# A nanobody against a lactococcin 972 family bacteriocin

Exposed aromatic rings need nonpolar cover, while exposed backbone needs hydrogen-bond partners. The site on this lactococcin 972 family bacteriocin from Micrococcales presented both, with an acidic side chain among them. All structures and binding outcomes here came from computation, and none from experiment.

Target: MRIKRNLITAGVAVSLLFGGSSAAFAATQYPAEGGTWQYGLDTWTPTASSSYQVGRCHGSTAKTSYGEVRSVNTAANSWSRASKAANYWGNSYYYRVC

Starting nanobody: DVQLVESGGGSVQAGGSLRLSCAASGKTSSILVMGWFRQAPGKEREGVAAGNRYSGRTYYADSVKGRFTVSLDNAENTVYLQMNSLKPEDTALYYCAALIGYRLVADSNDVFDYWGQGTQVTVSS

The two are predicted to dock like this:
């Protein structure tokens, strides 16, 4: 299994309990630019997702072997969300501020 | 725990065929996906093909589409890789891999939980 196990590994199950919209994926990070960045792969569909919330203009991106989704620039404190059909390898996740 | 044992590797001339097998043992009921990766000397390991045991969907690297076919025998907990029209660039150590259950995974490049020891495929010109 990959290293860099997210401090939020336990939170993965909690996110499923929320029945939530932009499923909080196995990783939650707190970038130096602030806010909360969540990303990962849903192994069933499979779908790669990247979501970000911060107190300034921002966005998120999910990139897979089938292409890329780059969120629109998103207003402070709202969640940006990018989701893309995925393979079980070669997925990449990004956040940005603007 | 899951153990994975690959077989079927070998040497073949370009244009030939090989069939790889990988048998899983242990707690196999938890396996959602079985698949194949490969690593050539000096290169990063790359995904080749995978199958979801329950949906029946299959997934391929672009470089092998149309030439390789992944198939699953769920009763025997075995995944196969039929490799046709082999090319020298297919030469690599081929690994079987298994992904456990419906879950969210954090690692962006490699989500598989269990790996075999690999079987060598060598394709000569």

Numbering runs sequentially along each chain, not by an antibody scheme. Initially, the binder's third complementarity-determining loop (CDR3) lay along target residues Leu41 to Thr43, while CDR1, CDR2 and the framework helped cover target Trp44, Tyr88 and Trp89. Each round mutated the baseline, the best binder up to that point.

Round 1. V105I and N109Y changed two CDR3 residues: Val105, which packed against target Leu41 and shared a backbone hydrogen bond with it, and Asn109, which grazed target Trp89 to Asn91. Predicted binding was essentially unchanged, and the baseline stayed. Ile105 kept the bond but packed against target Thr43, while Tyr109 bonded to target Gly90, backbone to backbone. An added contact did not guarantee an advantage.

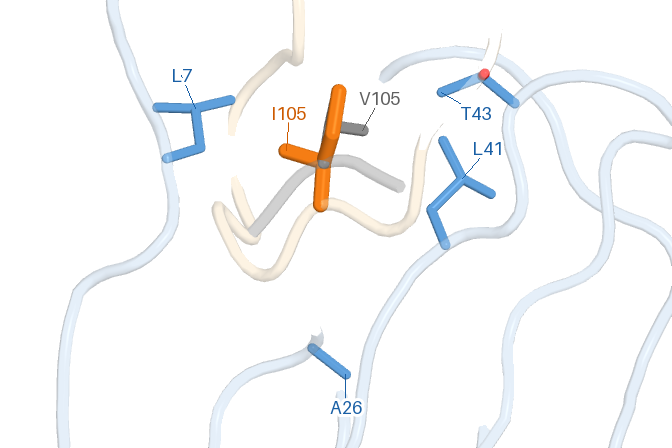
V105I near target Leu41 and Thr43, with the old side chain gray, the new one orange and target residues blue. Throughout, dashed lines are the polar contacts of just the one model drawn; the text follows the consensus of the predictions, so the two can differ.

Round 2. Y102R replaced a CDR3 ring resting on target Trp44, and D107N neutralized an aspartate with no steady partner. A predicted gain made this the baseline. Arg102 only brushed target Thr43, and Asn107 target Thr9 to Gly11, but binder Ser108 gained a backbone bond to target Gly90. Added positive charge may have suited a loop near target Asp42, though neither mutation was tested alone.

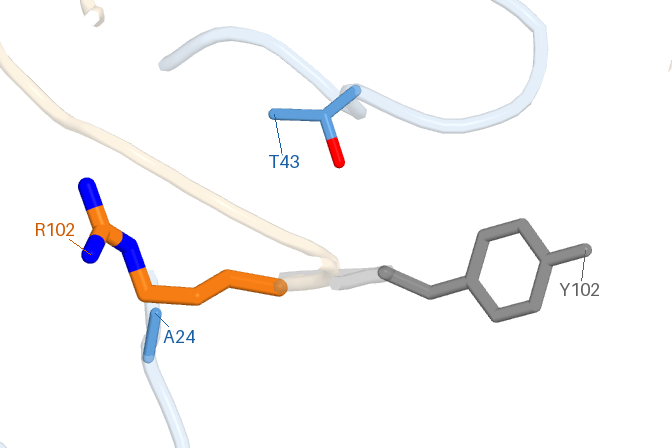
Y102R near target Ala24 and Thr43, with the old binder overlaid on the new pose.

Round 3. L104R altered a leucine lying against target Ala24, Phe25, Ala26 and Asp42; S108A altered a serine backbone-bonded to target Gly90 and Asn91. The prediction hardly moved, so neither was kept. Arg104 barely reached target Leu41 and Asp42, and Ala108 merely skimmed Asn91. The contacts did not explain why so much could be surrendered without cost.

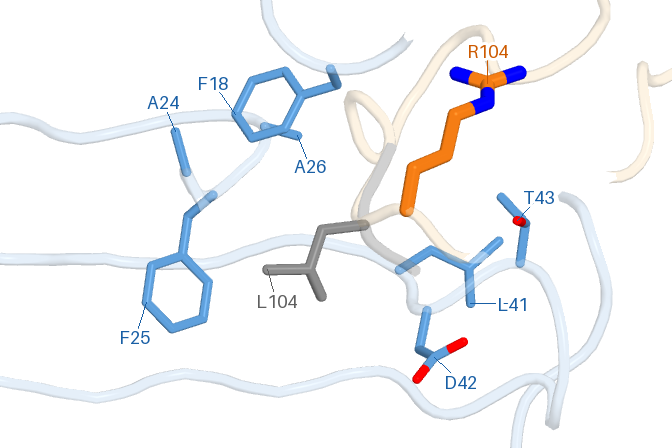
L104R near target Ala24, Phe25, Ala26 and Asp42.

Round 4. A50I, N52W and Y59Q changed CDR2, where Ala50 touched target Trp89, Asn52 hydrogen-bonded to Tyr88, and Tyr59 covered Pro46 and Tyr88. A106S changed a lightly engaged CDR3 alanine. The set was dropped after a large predicted loss. All the new residues made contacts, but Trp52 lacked the hydrogen bond, and binder Leu32, Val33 and Tyr54 lost packing. Extra bulk at 50 and 52 may have wedged the surfaces apart.

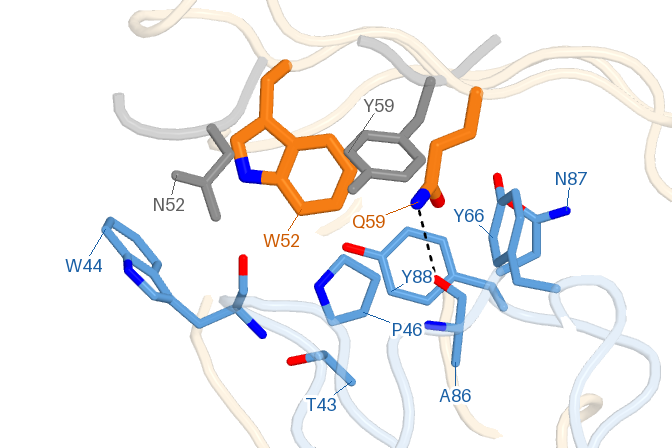
Y59Q and N52W near target Pro46, Asn87 and Tyr88.

Round 5. V33F enlarged a CDR1 residue touching target Tyr88. Alongside came V105M and N109T, at residues then backbone-bonded to target Leu41 and Gly90 respectively, and A106Y, at an alanine grazing target Tyr39 and its surroundings. A large predicted loss left the baseline in place. No reliable pose emerged, so crowding by the larger side chains remained only a guess.

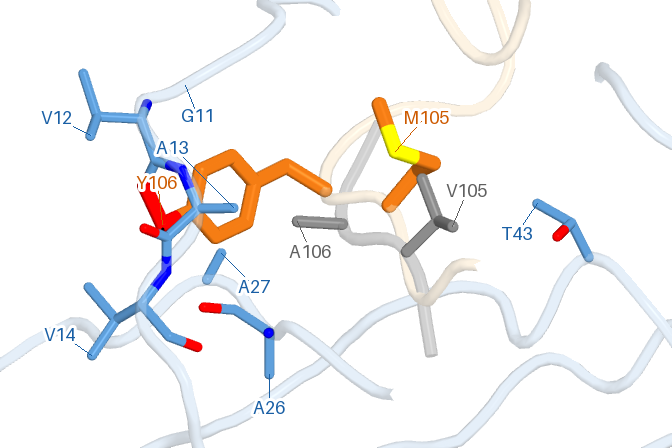
A106Y and V105M, with target Ala26, Ala27 and Thr43.

Round 6. V33M and A50F enlarged the small residues against target Tyr88 and Trp89, respectively. The predicted loss was large, and both were discarded. Each kept its partner, but the pose shifted, separating binder Leu32 from target Thr43 and framework Phe37 from target Trp89. The target's rings probably needed the room that small side chains left.

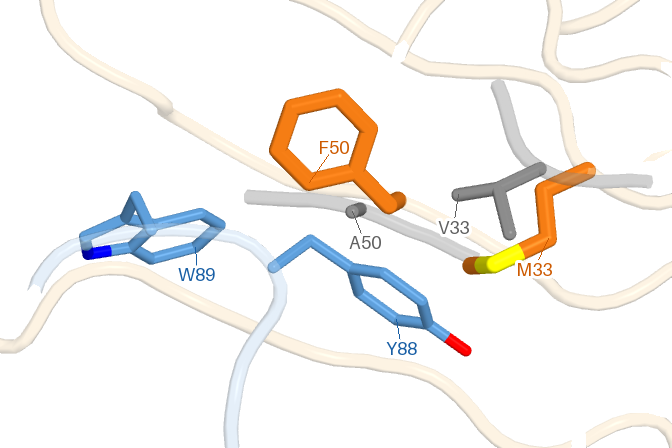
A50F and V33M beside target Tyr88 and Trp89.

Round 7. R57Q and D110M changed residues lightly touching target Thr45 and the Tyr88–Trp89 pair, respectively. N109L altered a backbone partner of target Gly90, and V111W a valine against target Leu41 and Tyr88. These brought a predicted loss and were set aside. Trp111 retained both partners, but the other three had no steady contact, and binder residues 108 and 109 both released Gly90. Greater hydrophobicity apparently bought no useful packing.

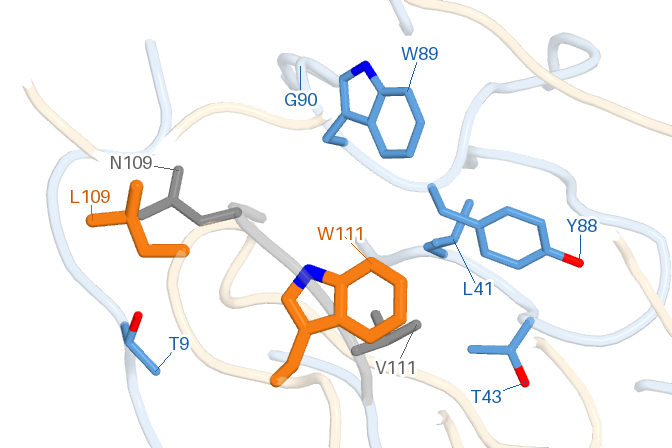
V111W and N109L near target Leu41, Tyr88 and Gly90.

Round 8. Y54R changed a CDR2 residue on target Trp44. In CDR3, R103F altered the backbone partner of target Thr43, L104R the leucine on the target's Ala24–Ala26 patch, and A106G a loosely engaged alanine. All four entered the baseline with a predicted gain. Arg54 stayed on Trp44 and Gly106 had no steady partner, but CDR3 slid by one residue. Arg102 now bonded to Thr43, Phe103 covered the patch, and Arg104 took over the Leu41 backbone bond from Val105. L104R had accompanied no gain in round 3, so its value probably depended on this new alignment.

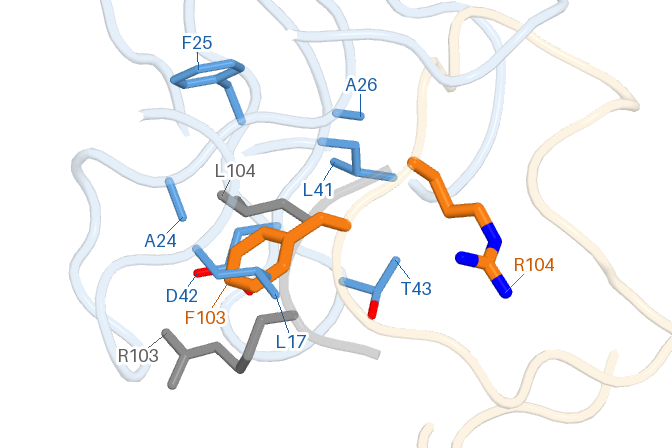
L104R and R103F near target Phe25, Leu41 and Thr43, with the old binder overlaid on the new pose.

Round 9. R54F and L99I changed residues packing on target Trp44 and on Thr43 and Tyr88, respectively; G106Y and D110N changed residues with little or no contact. The baseline survived, as this was a predicted loss. Phe54 and Ile99 kept their partners, and Tyr106 reached target Ile3. However, the pose moved, breaking bonds from binder Asn52 to Tyr88 and from Arg102 to Thr43, which probably outweighed the peripheral contact.

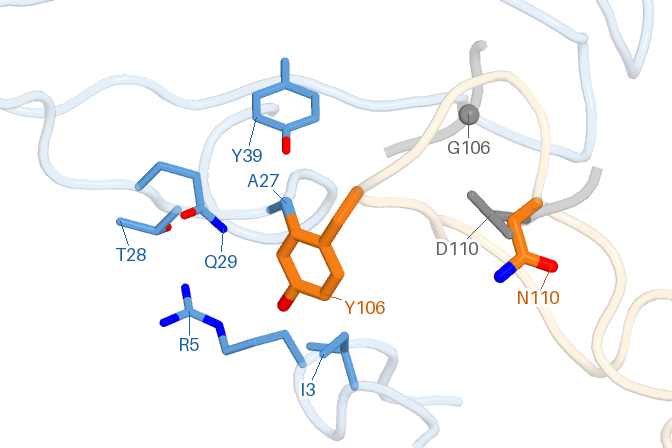
G106Y and D110N, with target Ile3 and Tyr39 and the old binder overlaid on the new pose.

Round 10. R102K and R104K exchanged arginines backbone-bonded to target Thr43 and Leu41. Arg102 also formed a salt bridge with target Asp42 and packed against it and Trp44. Although charge was conserved, a predicted loss followed, and the arginines stayed. The backbone bonds persisted and binder Phe103 gained contacts, but Lys102 lacked the bridge and packing. Arginine's flat, far-reaching guanidinium group seemed better suited to serving an acid and a ring together.

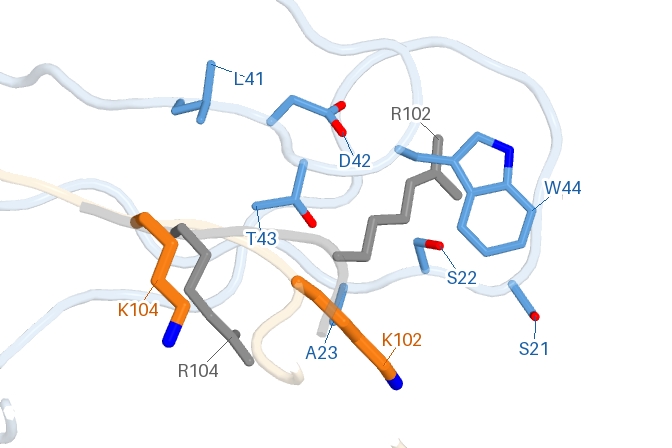
R102K and R104K near target Leu41, Asp42, Thr43 and Trp44.

Round 11. A50S added a hydroxyl beside target Trp89, and F103G removed the ring covering target Ala24 to Ala26 and Asp42. The pair was rejected with a large predicted loss. Ser50 made only glancing contacts, the pose shifted, Gly103 took the Thr43 backbone bond, and binder Arg102 lost its salt bridge. Phe103 may have held the loop in register, although the polar serine could also have contributed.

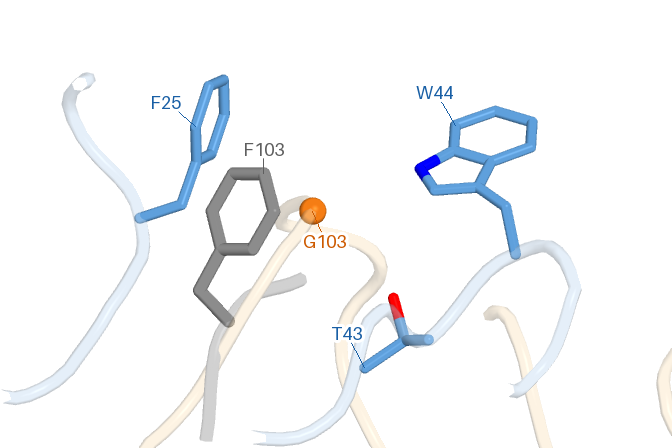
F103G near target Phe25, Thr43 and Trp44, with the old binder overlaid on the new pose.

Round 12. V105A trimmed a valine now against target Ala26, Ala27 and Tyr39, while S108A trimmed a serine skimming target Tyr88 to Gly90. The result was a predicted gain and a new baseline. Ala105 kept only Tyr39, and Ala108 had no steady partner. Smaller residues might have eased the loop's fit, but the contacts offered no clear explanation.

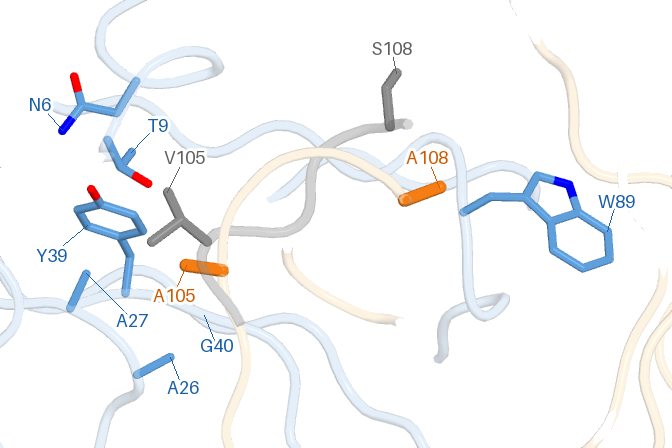
V105A and S108A, with target Ala26, Tyr39 and Trp89.

Round 13. R102V and R104P replaced the arginines bound along target Leu41 to Trp44. N109V changed an unengaged residue, and V111G one grazing target Leu41 and Tyr88. A large predicted loss ruled out the set. The pose shifted, and of the four only Val109 held a steady contact, with target Ala26. Proline has no backbone NH to donate and valine cannot form a salt bridge, so either could have loosened the loop.

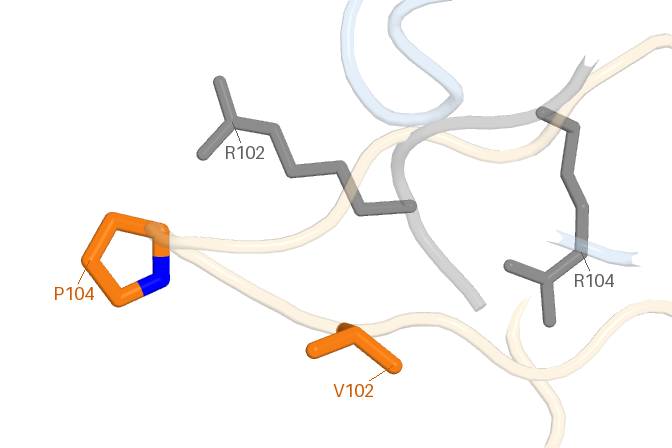
R104P and R102V, with the old binder overlaid on the new pose and no target residue close enough to draw.

Round 14. R102D reversed the charge facing target Asp42, and A105Y enlarged the alanine on target Tyr39. Neither was retained, given a large predicted loss. Tyr105 met target Ala26 in a shifted pose, Asp102 had no steady partner, and binder Gly101 lost its bond to target Thr43. Repulsion between the aspartates was plausible, as was crowding at 105.

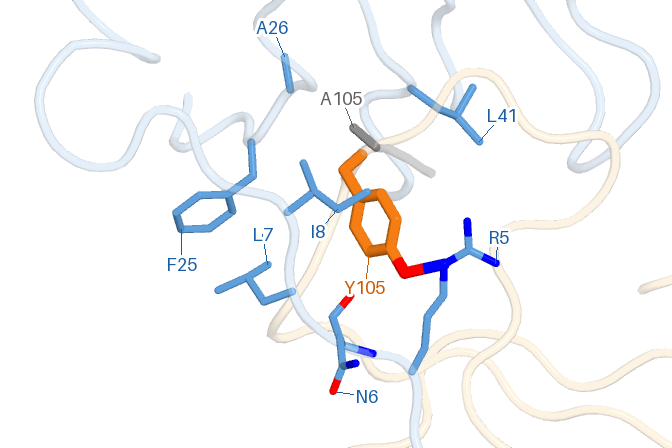
A105Y near target Phe25, Ala26 and Leu41.

Round 15. L32Q made a CDR1 residue on target Thr43 and Trp44 polar, while R102M removed the charge paired with target Asp42. This produced a large predicted loss, leaving the baseline untouched. Gln32 traded its packing for a hydrogen bond to Thr43. Met102 kept the backbone bonds and Trp44 contact but lacked the salt bridge. Backbone pairing apparently could not compensate for the missing charge and nonpolar cover.

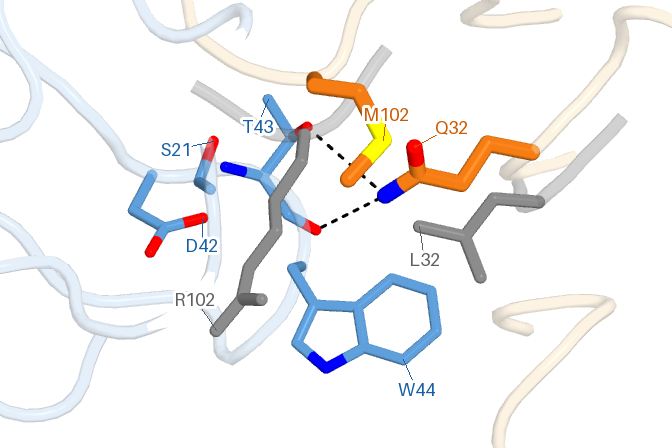
R102M and L32Q near target Asp42, Thr43 and Trp44.

Round 16. Y59K replaced the ring on target Pro46, Asn87 and Tyr88, and F103M the ring on target Ala24, Ala26 and Asp42. With a predicted loss, both were dropped. Each kept those partners and added others, including a hydrogen bond from Lys59 to target Tyr66. Yet binder Asn52 and Leu99 lost hold of Tyr88, and Ala50 of Trp89. Rigid rings may have supported the interface better than flexible chains.

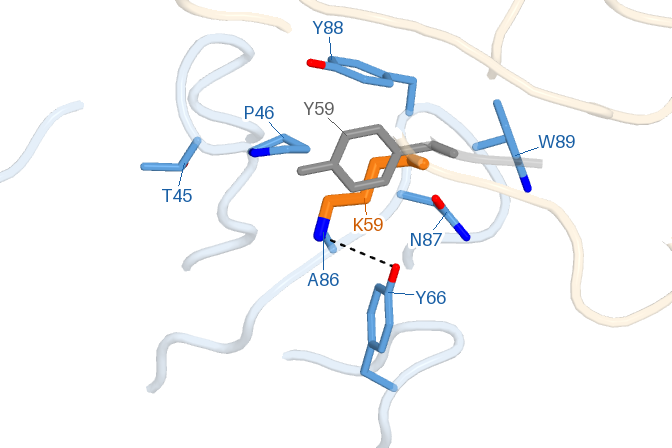
Y59K near target Pro46, Tyr66 and Tyr88.

The round 12 design was the best overall, carrying Y54R, Y102R, R103F, L104R, V105A, A106G, D107N and S108A. It showed a large predicted gain over the start, with a confidently modelled interface.

Final nanobody: DVQLVESGGGSVQAGGSLRLSCAASGKTSSILVMGWFRQAPGKEREGVAAGNRRSGRTYYADSVKGRFTVSLDNAENTVYLQMNSLKPEDTALYYCAALIGRFRAGNANDVFDYWGQGTQVTVSS

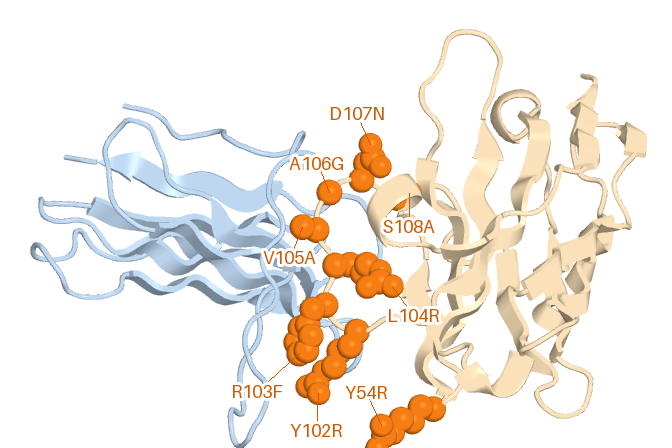
The final complex, with the target pale blue, the binder pale orange and side chains differing from the start as orange spheres.

The predictions favored a CDR3 paired with the target's backbone, through binder Gly101 and Arg102 at Thr43 and binder Arg104 at Leu41. Position 102 appeared to want arginine, bridging target Asp42 while lying against Trp44. Phenylalanine suited 103, over target Ala24 and Ala26, and small residues suited 105 and 106.

Elsewhere, the predictions favored nonpolar Leu32 against target Thr43 and Trp44, and compact Val33 and Ala50 against Tyr88 and Trp89. Binder Asn52 supplied a hydrogen bond to Tyr88, with Phe37, Tyr59, Leu99 and Phe112 completing the cover of those two rings. They argued against bulk at 33, 50 or 106, polarity at 32 or 50, proline at 104, and replacing Arg102 or Phe103. Because mutations always came in groups, these preferences remained inferences.